User: The target is the polymerase beta nucleotidyltransferase domain-containing protein from Pasteurellaceae.

Target sequence: MDNFGLSIRATETIQNILKKYPEVEQAIIYGSRAKGNYREGSDIDLTLKGNHLTRSILSKIWLDLDDSNSPYLFDLSIYHELSNQDLVEHINRVGKLFYQRIT

Starting nanobody, numbered sequentially: QVQLVESGGGMVQPGGSLRLSCAASGFTESNKGMSWVRRAPGKGPEWVSYINLASNLILYADSVKGRFTISRDNAKNTLYLQMNSLKPEDTALYYCARNKRSRLPLAYWGQGTQVTVSS

The predicted pose of the binder on its target:
């Protein structure tokens, strides 16, 4: 499976944070890590899907990720709130499932 | 090579306003989230505010919430901080940065712009 240039520990740290928020149904990774042209220091670009996601919940998730011991910078968004059509098309074309809530 | 140039600082009285700007160049990923960070005399750096690429995730430190407004113009690759109702404790050197809030990296800092709030 594609690890997007992330270690098992980094992946588990991120996914464990996302698990804390039942409103997160899926997380889609996009950008250079999804395309495979990332550098070692490349950001982690995630867009979150879930009908109950709010900007307040997104803020809490971002703070948890930022407070983690991960060396990466995160760009987060809520997929259904994106208005830039070029960004949405990029995500739909190159985005890959990073996290799926198990119910 | 990433270059960040802050401007718009100055001396103001308590209750005053200033608007800071940050011109960014050399980013291969220029459309990423950005922060304002400040350093008061004799203190370590303090994260102030964050804005993501789409300007729809915006965060503030509790000490500035309601008084400061972060914004960006992605066409000009420029970040802004509108500071209203300034207090003496806002006196600091203000930087724009790409950073983790909890571990403020020294990379991608400009020279900063000085804000002094004094009677």

Model: All structures and binding effects here are computed, and only experiments could confirm them.

User: What does tyrosine in place of Leu57 do in the binder's CDR2?

Model: Leu57 rests against target Leu58, Ser59 and Trp62. The candidate is a poorer predicted binder, so the starting design remains the template for further edits. No reliable pose emerges, but a hydroxyl may be costly to bury against this largely nonpolar helix face.

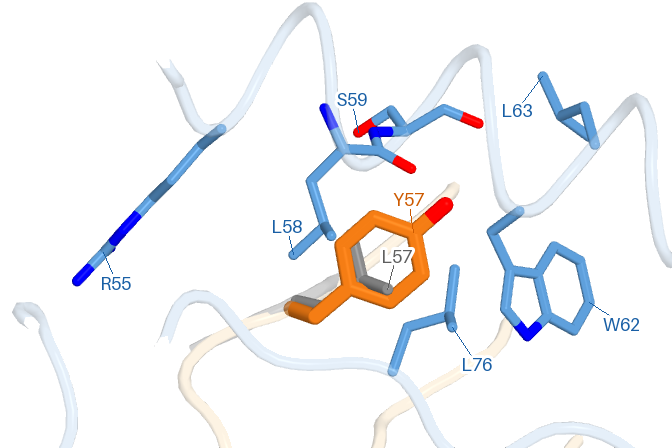
Tyrosine (orange) in place of Leu57 (gray), overlaid on the earlier pose, with target Leu58, Ser59 and Trp62 (blue). In every panel, a dashed line is a polar contact in that particular model; the description keeps to bonds found in a majority of the models.

User: And glutamine in place of Asn56?

Model: Asn56 only grazes target Arg55, Glu81 and Leu82. Predicted binding is greatly improved, and this becomes the template. Glutamine lies against target Arg55, Ser77 and Ile78 and hydrogen-bonds to the Ile78 backbone. Its extra methylene probably brings the amide within reach.

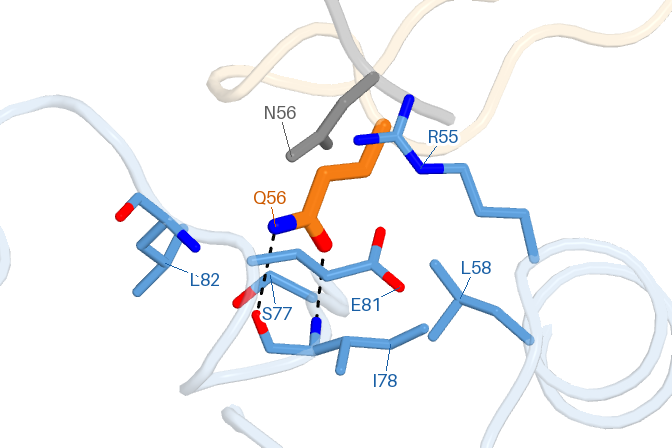
Glutamine in place of Asn56, with target Arg55, Ser77 and Ile78.

User: What about asparagine in place of Glu29, in CDR1?

Model: Glu29 forms a salt bridge with target Arg39. Predicted binding is essentially unchanged, and the template stays. Asparagine finds no lasting partner, suggesting that the bridge contributes little.

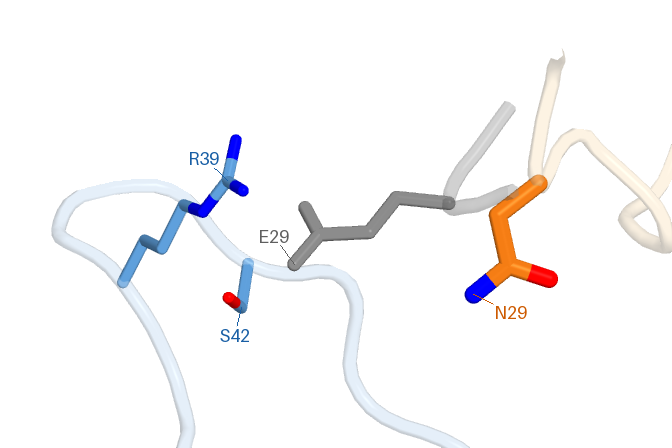
Asparagine in place of Glu29, with target Arg39 and Ser42.

User: Phenylalanine in place of Leu57?

Model: In this template, leucine touches target Ser59 and Trp62. The edit is computed to be favorable and is kept. Phenylalanine holds both contacts and adds target Leu58, plausibly suiting this patch because it lacks tyrosine's hydroxyl. Elsewhere, binder Lys32 switches its salt bridge from target Asp45 to Asp43.

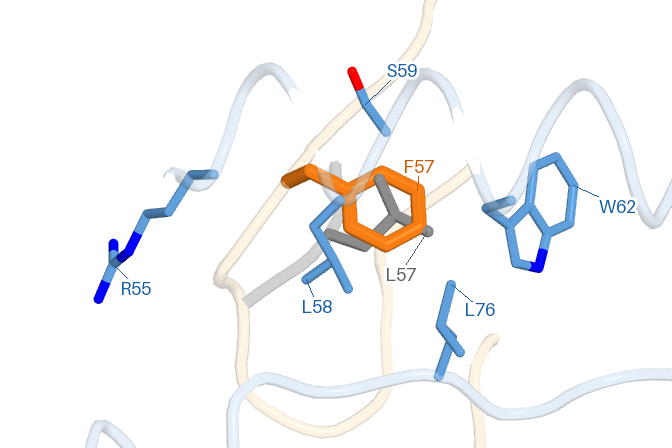
Phenylalanine in place of Leu57, with target Leu58, Ser59 and Trp62.

User: How does phenylalanine in place of Glu29 fare?

Model: Glu29 has no persistent target contact in the current template. The candidate is a better predicted binder and becomes the template. Phenylalanine has no steady partner either. Binder Lys100 gains a hydrogen bond to the target's Tyr72 backbone, but contacts at position 29 do not explain the gain.

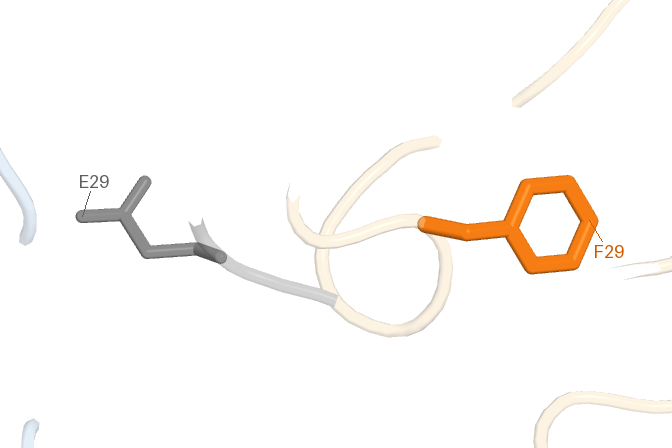
Phenylalanine in place of Glu29, with the earlier binder overlaid on the new pose and no target residue nearby.

User: In CDR3, what about serine in place of Lys100?

Model: Lys100 hydrogen-bonds to the target backbone at Asp66, Ser70 and Tyr72, and leans on Asp66 and Leu73. Predicted binding is reduced, so lysine stays. Serine touches target Trp62 and hydrogen-bonds to Asp66, but seems too short to reach the loop's backbone carbonyls.

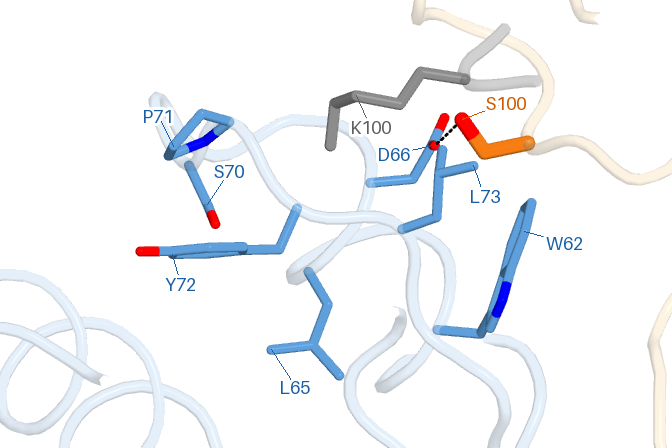
Serine in place of Lys100, with target Trp62, Asp66, Ser70 and Tyr72.

User: Phenylalanine in place of Arg103?

Model: Arg103 just brushes target Pro71. This candidate is a much poorer predicted binder and is set aside. The ring makes no stable contact, and binder Lys100 loses its bond to target Tyr72. These small changes leave the size of the drop unexplained.

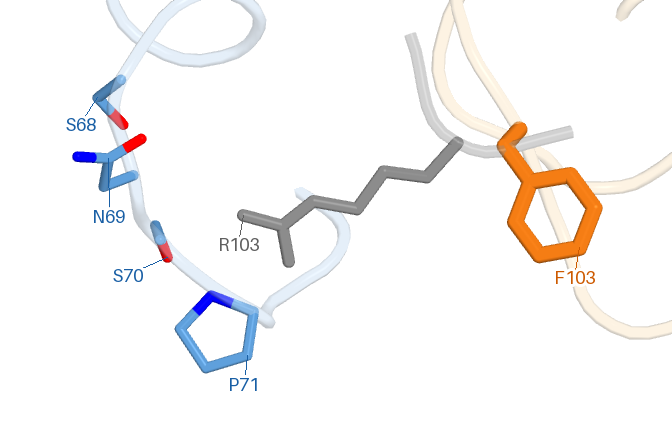
Phenylalanine in place of Arg103, with target Asn69, Ser70 and Pro71.

User: What happens with glutamate in place of Gln56?

Model: Gln56 sits against target Arg55, Leu58, Ser77 and Ile78, bonding to the Ile78 backbone. The edit is computed to be strongly unfavorable and is dropped. The pose is uncertain, but glutamate has glutamine's length without its hydrogen-bond donor, and would probably put a negative charge beside a backbone carbonyl.

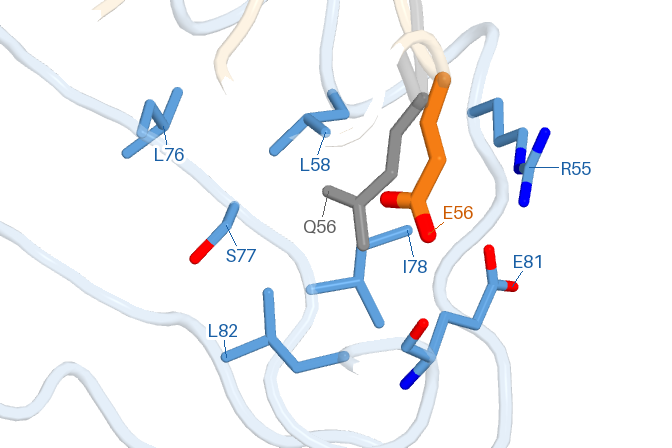
Glutamate in place of Gln56, overlaid on the earlier pose, with target Arg55, Ser77 and Ile78.

User: Arginine in place of Lys32, in CDR1?

Model: Lys32 forms salt bridges with target Asp43 and Asp75. Predicted binding is about the same, so the template keeps lysine. Arginine retains both bridges and adds target Asp45, while binder Lys100 loses its bond to target Tyr72. Either positive side chain appears to serve this acidic patch.

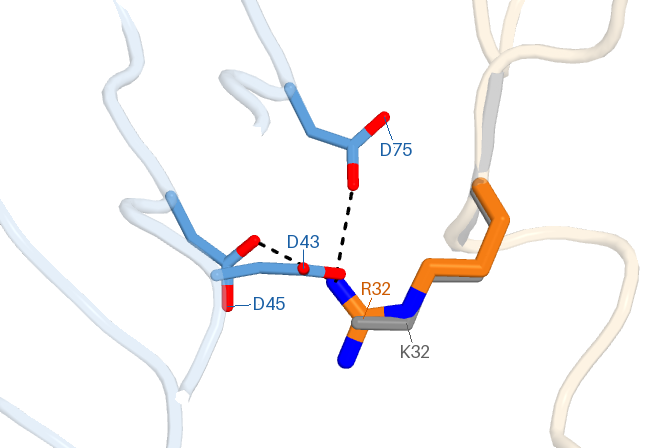
Arginine in place of Lys32, with target Asp43, Asp45 and Asp75.

User: And phenylalanine in place of Asn99?

Model: Asn99 has only marginal contact with target Leu73. Predicted binding is effectively unchanged, and the edit is not kept. Phenylalanine also merely skims Leu73, so this position probably adds little, although binder Lys100 and Arg103 gain contact with target Pro71.

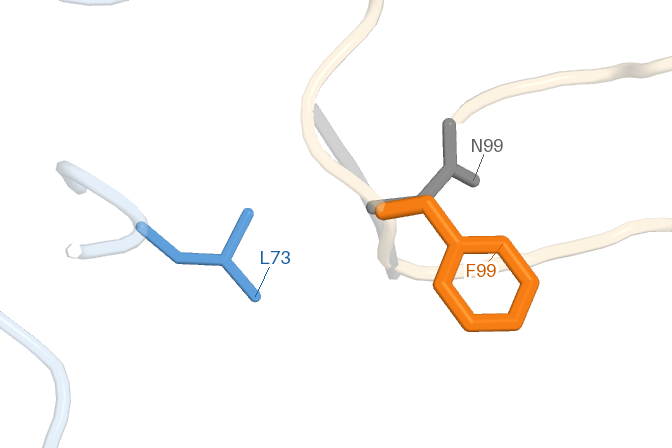
Phenylalanine in place of Asn99, with target Leu73.

User: What about phenylalanine in place of Lys32?

Model: Lysine pairs with target Asp43 and Asp75. Predicted binding is sharply reduced, and the template stands. The ring hardly reaches either aspartate, and binder Arg98 also loses its bridges to them. Since arginine is tolerated here, the missing positive charge is the likely cause.

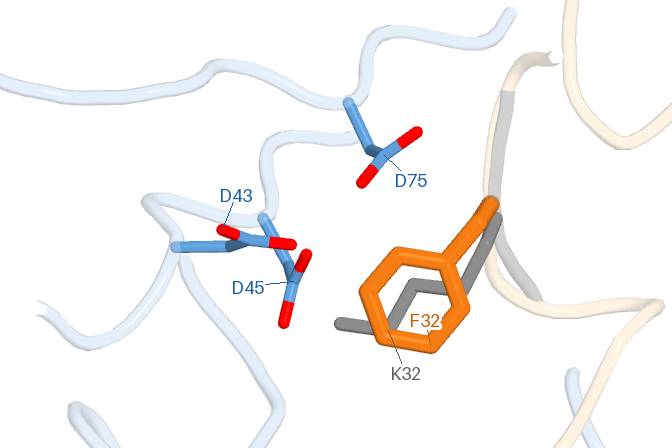
Phenylalanine in place of Lys32, with target Asp43, Asp45 and Asp75.

User: Valine in place of Phe57?

Model: Phe57 covers target Leu58, Ser59 and Trp62. The edit is computed to be roughly neutral, so phenylalanine stays. Valine keeps Leu58 and Ser59 but loses Trp62. A ring thus seems unnecessary, and nonpolar fit may matter more than size.

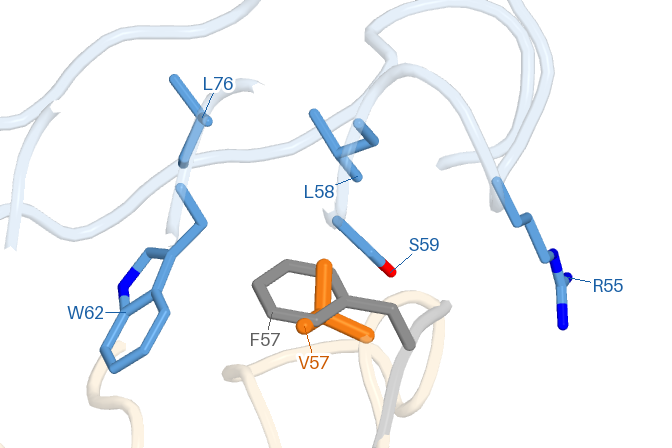
Valine in place of Phe57, with target Leu58, Ser59 and Trp62.

User: How about asparagine in place of Gln56?

Model: Glutamine bonds to the target's Ile78 backbone and contacts Arg55, Leu58 and Ser77. The reversal gives a far poorer predicted binder and is discarded. It has no dependable pose, but the result supports the idea that the amide needs glutamine's reach.

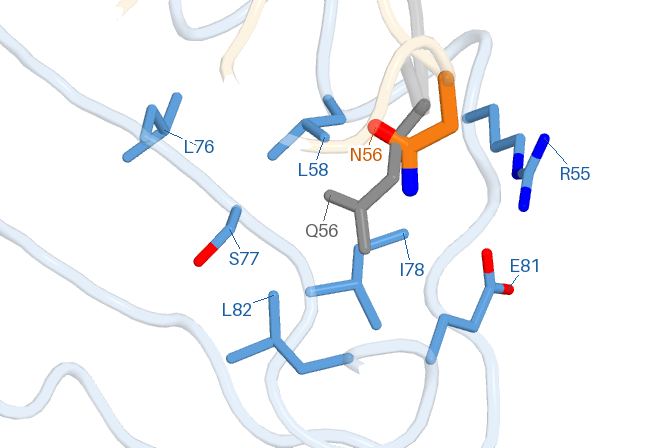
Asparagine in place of Gln56, overlaid on the earlier pose, with target Arg55, Ser77 and Ile78.

User: Asparagine in place of Lys100?

Model: Lysine links the target backbone at Asp66, Ser70 and Tyr72. The edit is computed to be unfavorable, leaving the template as it is. Asparagine keeps the Tyr72 bond and contact with target Leu73 but loses the other bonds, probably because it is shorter and uncharged.

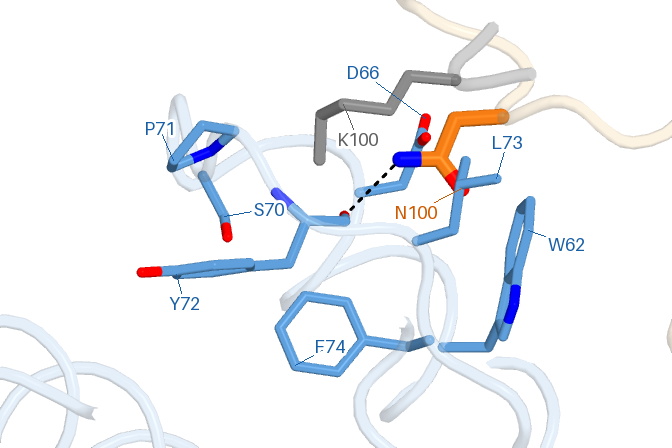
Asparagine in place of Lys100, with target Asp66, Ser70, Tyr72 and Leu73.

User: What does lysine in place of Arg98 do?

Model: Arg98 bridges target Asp43 and Asp75 and lies against Leu73. Predicted binding is reduced, so arginine stays. Lysine loses both bridges and scarcely meets Leu73. Charge alone appears insufficient without arginine's longer reach and broad guanidinium group.

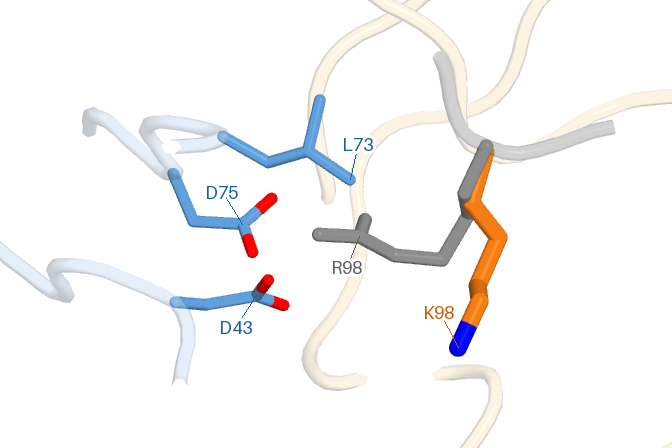
Lysine in place of Arg98, with target Asp43, Leu73 and Asp75.

User: Threonine in place of Lys100?

Model: Lys100 bonds to the backbone of target Asp66, Ser70 and Tyr72. The candidate is a poorer predicted binder and is not adopted. Like serine, threonine touches target Trp62 and bonds to Asp66, apparently falling short of the loop. Binder Arg98 also loses hold of target Leu73 and Asp75.

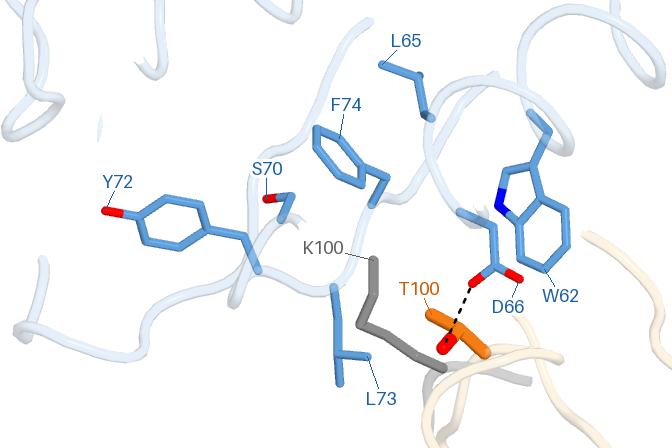
Threonine in place of Lys100, with target Trp62, Asp66, Ser70 and Tyr72.

User: And isoleucine in place of Arg101?

Model: Arg101 forms salt bridges with target Asp66 and Asp67, and its backbone bonds to Asp66. Predicted binding is reduced, and the template is retained. Isoleucine makes no lasting contact, presumably because a nonpolar side chain cannot pair with this acidic stretch of helix.

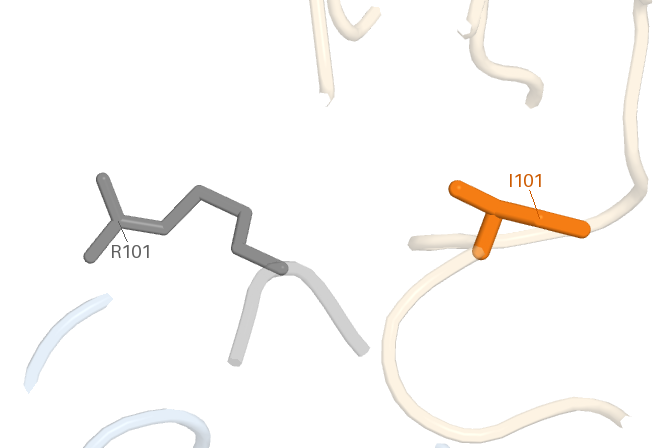
Isoleucine in place of Arg101, with the earlier binder overlaid on the new pose and no target residue close enough to draw.

User: Which candidate comes out best overall?

Model: It carries phenylalanine in place of Glu29, glutamine in place of Asn56 and phenylalanine in place of Leu57. It is a far better predicted binder than the start, with a confidently modelled interface.

Its sequence: QVQLVESGGGMVQPGGSLRLSCAASGFTFSNKGMSWVRRAPGKGPEWVSYINLASQFILYADSVKGRFTISRDNAKNTLYLQMNSLKPEDTALYYCARNKRSRLPLAYWGQGTQVTVSS

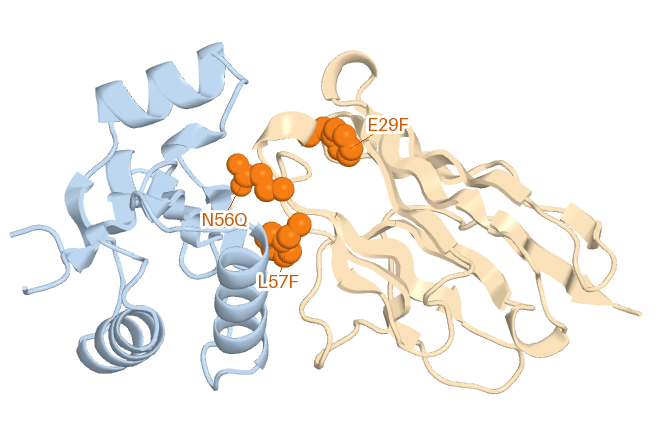
The whole complex, with the target pale blue, the binder pale orange and side chains that differ from the start as orange spheres.

User: What does this target want from a binder?

Model: In the binder's CDR2, the predictions favor glutamine at 56, reaching the target's Ile78 backbone, and nonpolar phenylalanine or valine at 57, against target Leu58 and Ser59. Binder Tyr50 and Leu59 contact target Trp62, and binder Asn52 bonds to the target's Leu76 backbone, though no edit tests them.

They also favor positive side chains on the binder: lysine or arginine at 32 and arginine at 98 for target Asp43 and Asp75, lysine at 100 for the target's backbone carbonyls, and arginine at 101 for target Asp66 and Asp67. Phenylalanine at binder position 29 and arginine at 103 are preferred for unclear reasons.

The predictions disfavor a shorter or acidic binder residue at 56, tyrosine at 57, lysine at 98, short neutral residues at 100, and the hydrophobic replacements tried at 32, 101 and 103.